Q: The target is a translational inhibitor protein, with this sequence: MKSVIETKNAPSAIGPYSQAICFNGILYASGQIPINPDTGDLVENDIEKQTRQVLKNIDAVLLQAGTTKDKIVKTTIFITNINNSSQVNDIYADYFKGTIFPARSTVEVSALPKGALVEIEVIAGV

The starting design is a 66-residue minibinder: DELSPEERARETLPALQVAFDYYADRLKELRENAGKLSPEKQLEKARNIIESAVTTARRIIENGLQ

Structure prediction before any mutation:
């Protein structure tokens, strides 16, 4: 049974998509950009602060589905500048410390919504 | 595939703690950003945080009882 996961603790869906969908015990979450859900604005134009906000938004979606980051099985990281990859990687590694690291793709893209520096998409068990 | 009651509790109770820590931090952030919001909006966001915490806790428990 497909169910919609929606929380006000992550950026609202502003188009024809869901924040996440649960299907057959798996959470498929839309990519998160570093919008602070309290203000509706991107956090500072700083890769470290933006990566931390993205991970907070991911946690909100996971929790709304009744799961936690140790159940993430796949991540996809989108960045607009490959020179930021080591900083993103350091924060990412700390976030998953103590868990089995998920499968991962990292790609550089020409742009992300609202001028974000980083976006992360996850798939997780529930 | 079927977890024992002890295994379910071992996963479920820490997940509940993670959830409550997350929402406590969200309330802290809301207080720190209060100057950017009307009082009415502040309380609306606080209500949403609490409702999310209840939904999260219920789902974590339900998943542990499966």
């Amino acid at each position: 049974m497909k169910s919609v996961i929606e929380t006000k603790n992550a950026p609202s869906a502003i188009g024809p998509y869901s924040q996440a969908i649960c299907f057959n015990g798996i959470l498929y979450a839309s990519g998160q950009i570093p919008i602070n859900p309290d203000t509706g604005d991107l956090v500072e134009n700083d890769i470290e602060k933006q990566t931390r906000q993205v991970l907070k938004n991911i946690d909100a979606v996971l929790l709304q589905a009744g799961t936690t980051k140790d159940k993430i099985v796949k991540t996809t990281i989108f960045i607009t500048n490959i020179n930021n990859s080591s900083q993103v990687n350091d924060i990412y590694a700390d976030y998953f410390k103590g868990t089995i690291f998920p499968a991962r793709s990292t790609v550089e893209v020409s742009a992300l919504p609202k001028g974000a520096l980083v976006e992360i998409e996850v798939i997780a068990g529930v | 595939d079927e977890l024992s009651p002890e295994e379910r509790a071992r996963e479920t109770l820490p997940a509940l703690q993670v959830a409550f820590d997350y929402y406590a931090d969200r309330l802290k952030e809301l207080r720190e950003n209060a100057g950017k919001l009307s009082p009415e909006k502040q309380l609306e966001k606080a209500r949403n945080i609490i409702e999310s915490a209840v939904t999260t806790a219920r789902r974590i428990i339900e998943n542990g009882l499966q």

Where do they meet?

A: The binder's two helices lie against the target helix that carries Lys56, Asp59, Ala60, Leu63, Gln64 and Ala65. They also reach the target's Lys71 and its loop residues Lys8, Asn9, Asp38, Gly66 and Thr68. All structures and outcomes here are a model's predictions, plausible but unverified by experiment.

Q: With that design as the baseline, what does E11I+N48H+R59I do?

A: It is predicted to weaken binding greatly. In the baseline, binder Glu11 forms a salt bridge with target Lys71, Asn48 rests on target Lys8, and Arg59 hydrogen-bonds to the backbone of target Gln64. Isoleucine can replace neither polar interaction, a likely cost, though the variant cannot be placed reliably enough to read its contacts.

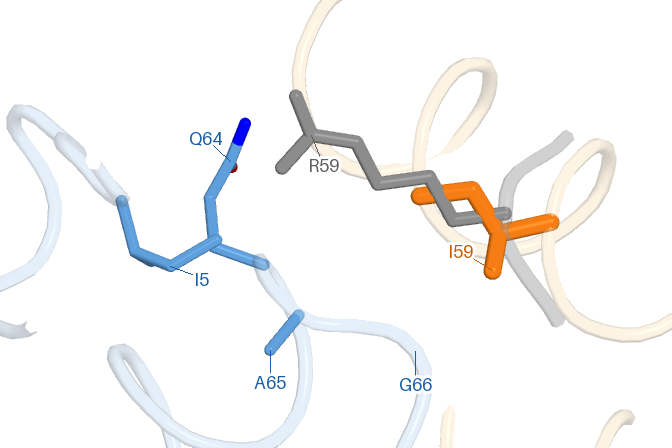
R59I near target Gln64, Ala65 and Gly66, with the old side chain gray, the new one orange and target residues blue. The close-ups each come from a single predicted structure, whose polar contacts are dashed; the text counts only contacts that most of the models share.

Q: What about A19W+D25E?

A: Predicted binding is sharply reduced, and the binding geometry becomes uncertain. Binder Ala19 only grazes target Leu63, and tryptophan may not fit there. Glutamate keeps the charge of binder Asp25, but its length could disturb the salt bridge to target Lys56.

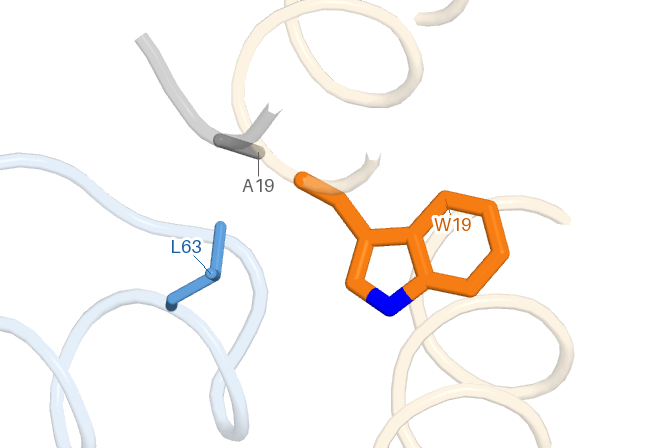
A19W beside target Leu63.

Q: And Y23T+R26L+N48D?

A: This variant ranks far worse, with no dependable structure for the complex. Binder Arg26 hydrogen-bonds to target Asn9 and pairs with target Asp38, and leucine can do neither. The other swaps alter contacts around target Lys8 and Asn9, so they may share the blame.

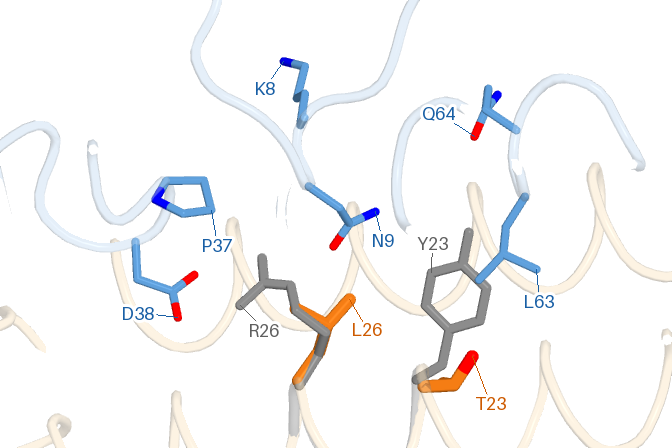
R26L and Y23T overlaid on the baseline pose, near target Asn9, Asp38 and Leu63.

Q: How does Y23P+R59H fare?

A: The calculation strongly disfavors it and settles on no clear arrangement. Binder Tyr23 touches the target only lightly, but proline could distort the first helix. Histidine may also fall short of the target Gln64 backbone, which binder Arg59 reaches.

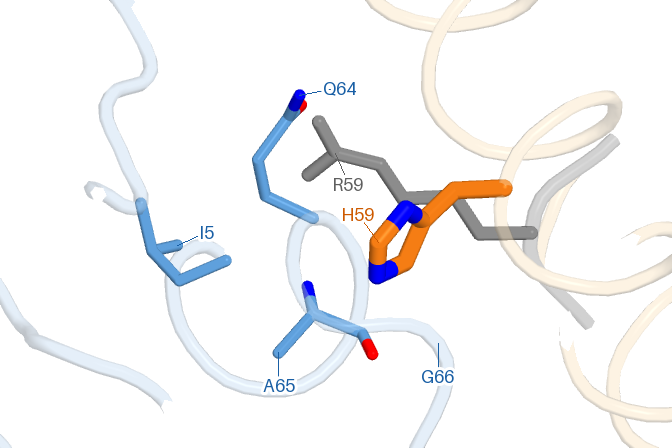
R59H near target Gln64, Ala65 and Gly66.

Q: What happens with E11Q+R26F?

A: Predicted binding is much reduced. The new contacts are uncertain, but the swaps remove the charges that pair with target Lys71 and Asp38, which plausibly loosens both areas.

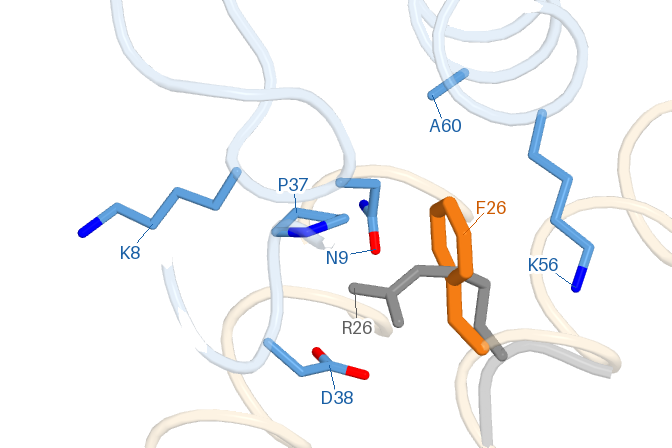
R26F superimposed on the baseline pose, near target Asn9, Pro37 and Asp38.

Q: And with Y22K+R26H+T56L?

A: That is computed to be highly unfavorable, leaving the binder's position in doubt. Binder Tyr22 covers target Asp59, Ala60 and Leu63, while binder Thr56 hydrogen-bonds to the backbone of that leucine. Losing the ring, the threonine hydroxyl and binder Arg26 could each contribute.

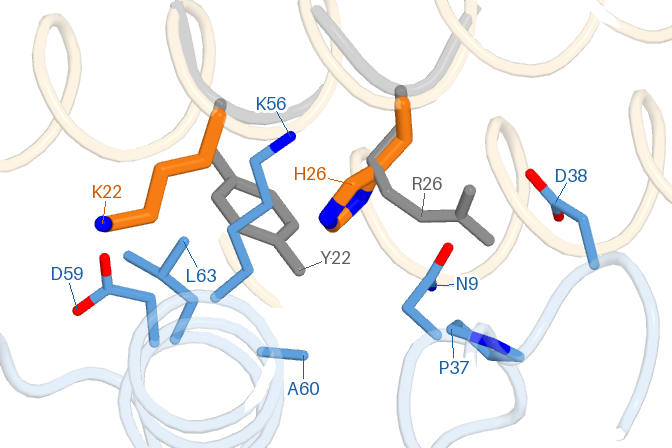
Y22K and R26H overlaid on the baseline pose, near target Asn9, Asp38, Ala60 and Leu63.

Q: What does T55N do alone?

A: It ranks worse. Binder Thr55 just brushes target Gln64, and the variant has no trustworthy placement, so the contacts do not explain the drop.

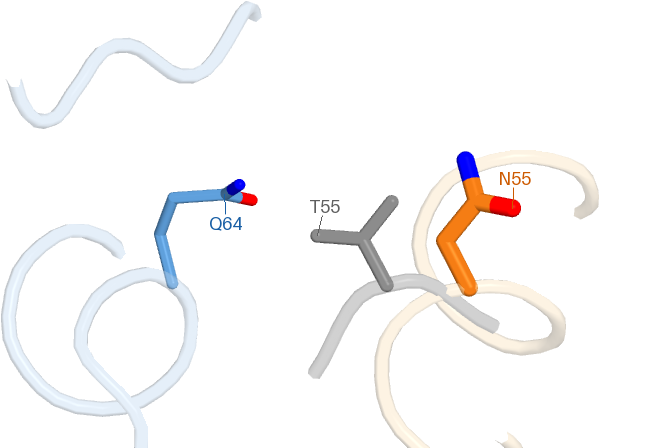
T55N beside target Gln64.

Q: And T55D?

A: It is also predicted to weaken binding, again without a clear geometry. Asparagine and aspartate both lack threonine's branched shape and methyl group, so shape may matter more here than charge.

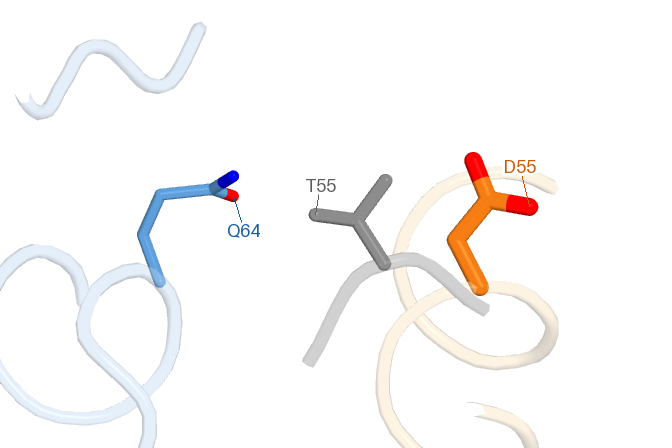
T55D beside target Gln64.

Q: How about K36T+L37H+I49Q?

A: It is strongly disfavored by the calculation. Binder Lys36 and Leu37 make no consistent target contact, and Ile49 only skims target Asn9. Polar replacements for leucine and isoleucine might loosen the binder's own packing, but no reliable complex supports that inference.

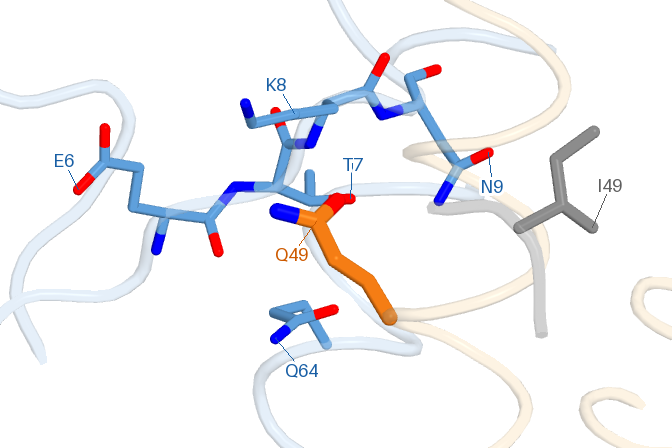
I49Q superimposed on the baseline pose, near target Lys8, Asn9 and Gln64.

Q: What comes of L30Y+I49L+S52E?

A: It ranks far worse, and its fit is unresolved. Binder Ser52 hydrogen-bonds to target Asn9, where a longer, charged glutamate may crowd the interface. Binder Leu30 has no steady partner on the target, yet neither accompanying swap can be excluded.

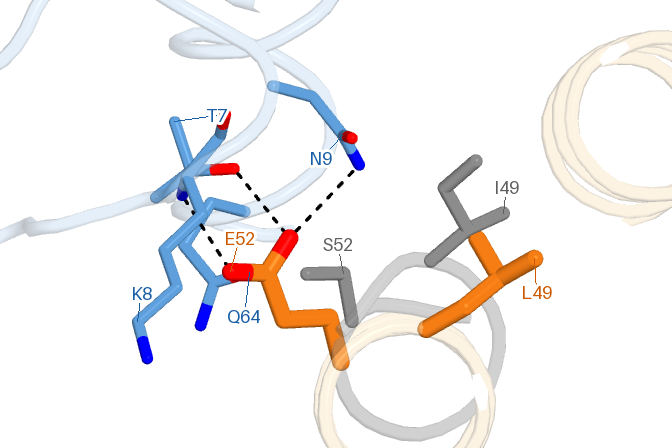
S52E and I49L near target Lys8, Asn9 and Gln64.

Q: What about S52G?

A: Predicted binding is improved, making this the new baseline. Glycine gives up the hydrogen bond to target Asn9 and hardly contacts the target. Instead, the backbone of binder Asn48 bonds to that asparagine, and binder Thr55 settles against target Gln64. Removing the side chain may let the second helix sit closer, apparently outweighing the loss of binder Val18's contact with target Thr68 and binder Lys45's bond to the target Asp38 backbone.

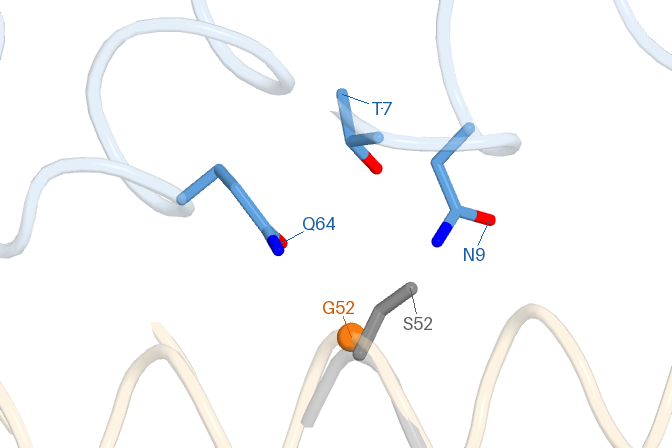
S52G near target Thr7, Asn9 and Gln64.

Q: What does Y22F+T56S do on that baseline?

A: It is predicted to strengthen binding, and both swaps carry forward. Binder Phe22 loses tyrosine's hydrogen bond to the target Lys56 backbone but lies against Lys56, Asp59, Ala60 and Leu63. Binder Ser56 keeps threonine's bond to the target Leu63 backbone. The binder's Val18 and Lys45 interactions return, and its Tyr23 shifts from target Leu63 to Asn9. Slightly smaller side chains may seat better, though neither swap is tested alone.

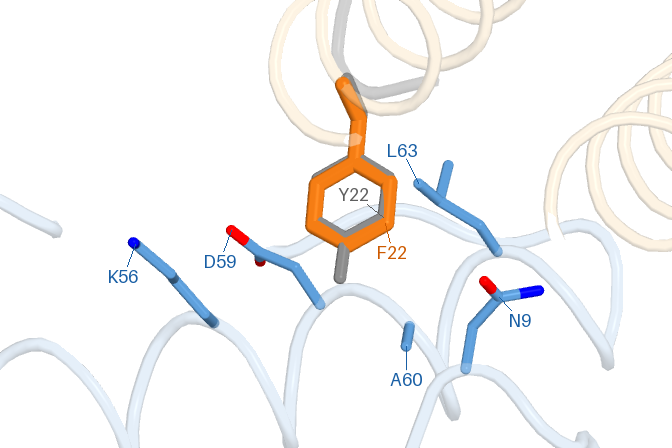
Y22F near target Lys56, Asp59, Ala60 and Leu63.

Q: And S56Y?

A: Predicted binding is greatly reduced. Tyrosine touches target Leu63 and Gly66 but loses serine's hydrogen bond to the target backbone. Binder Glu11 and Val18 also part from target Lys71 and Thr68, suggesting that the large ring pushes the binder out of position.

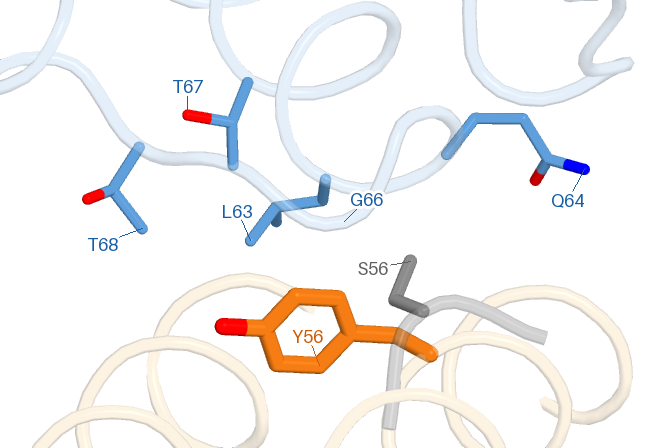
S56Y near target Leu63, Gly66 and Thr68.

Q: How does K45R compare?

A: Predicted binding is essentially unchanged, so binder Lys45 stays. Arginine likewise leans on target Asp38 and hydrogen-bonds to its backbone, so either long, positive side chain seems to serve.

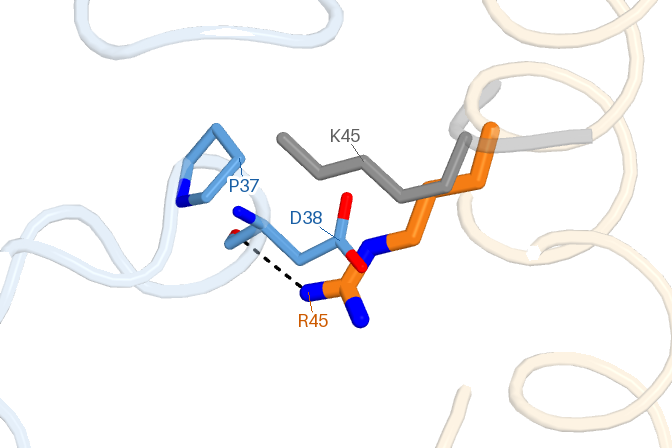
K45R beside target Pro37 and Asp38.

Q: What about A15Y+F22N?

A: The pair is computed to be very unfavorable. Binder Ala15 scarcely reaches target Thr68, whereas tyrosine contacts Thr68, Asp70 and Lys71 and hydrogen-bonds to Asp70. However, binder Asn22 retains only target Leu63 from the patch that phenylalanine covers, and binder Glu11 loses its salt bridge. The missing ring may be responsible, or the new tyrosine may itself disrupt the fit.

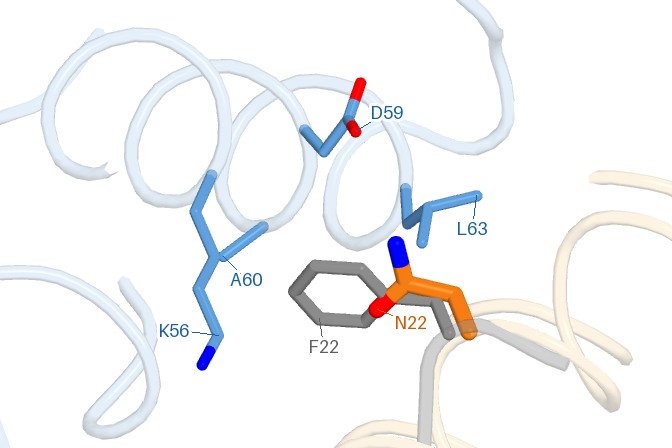
F22N near target Lys56, Asp59, Ala60 and Leu63.

Q: And P14A+F20K+L37F?

A: This variant ranks better and becomes the baseline. In the binder's loop, Phe37 rests against target Asp38, which leucine does not consistently reach, while binder Tyr23 loses its packing against target Asn9. Binder positions 14 and 20 have no steady target contact before or after, but alanine may stabilize the helix and lysine may suit solvent exposure. The credit cannot be divided among the swaps.

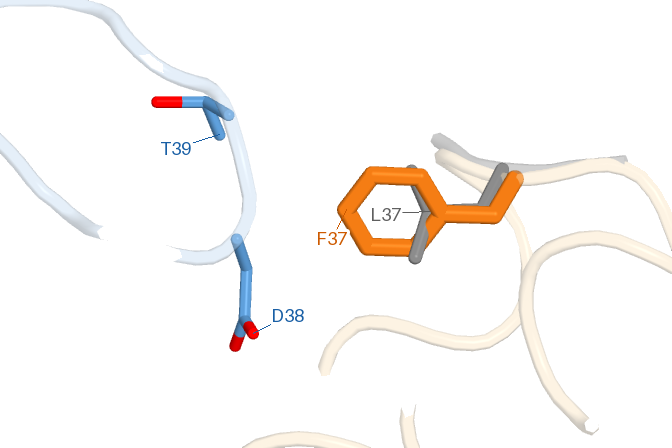
L37F beside target Asp38 and Thr39.

Q: What does N63R do?

A: It ranks about the same and is not kept. Binder Asn63 hydrogen-bonds to the backbone of target Gly66. Arginine bonds to the backbone of target Ala65 instead and touches Gly66 and Val126, apparently an even trade.

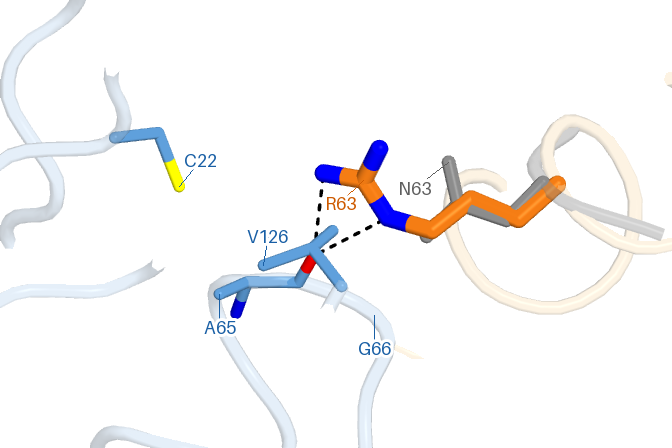
N63R near target Ala65, Gly66 and Val126.

Q: Which design is best overall?

A: The one carrying P14A+F20K+Y22F+L37F+S52G+T56S, which ranks far better than the start and has a confidently predicted interface. Its sequence is: DELSPEERARETLAALQVAKDFYADRLKELRENAGKFSPEKQLEKARNIIEGAVTSARRIIENGLQ

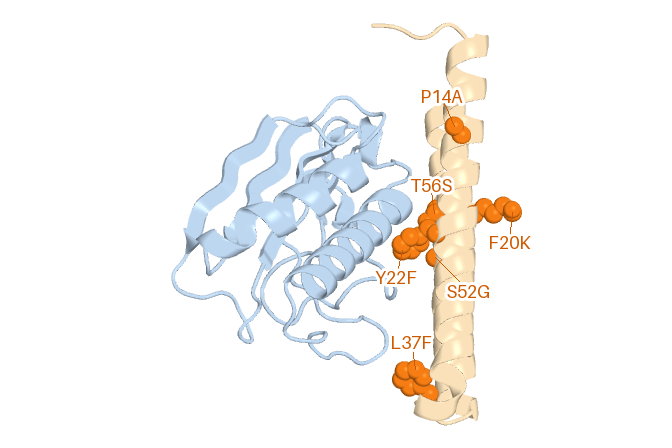
The whole final complex, with the target pale blue, the binder pale orange and side chains that differ from the start as orange spheres.

Q: So what does this target want from a binder?

A: The predictions favor a ring at binder position 22, with phenylalanine covering target Asp59, Ala60 and Leu63. On the second helix they favor small residues: Gly52 near target Asn9, and Ser56 offering a hydroxyl to the target Leu63 backbone. Alongside these, binder Thr55 meets target Gln64, Ile60 meets target Gly66, and Val18 meets target Thr68.

Around that center, the favored design keeps complementary charges: binder Glu11 with target Lys71, Glu29 with target Lys56, and Arg26 with target Asp38. Hydrogen-bond donors at binder positions 45, 59 and 63 reach the target backbone, with arginine tolerated at 45 and 63. Binder Phe37 adds packing against target Asp38, though it is favored only as part of a group of swaps.

The calculation disfavors a bulky tyrosine at binder position 56 and asparagine or aspartate at 55. Less certainly, because the swaps come in combinations, it argues against removing the binder's ring at 22, replacing Glu11, Arg26 or Arg59, putting large residues at 19 or 52, and placing proline at 23.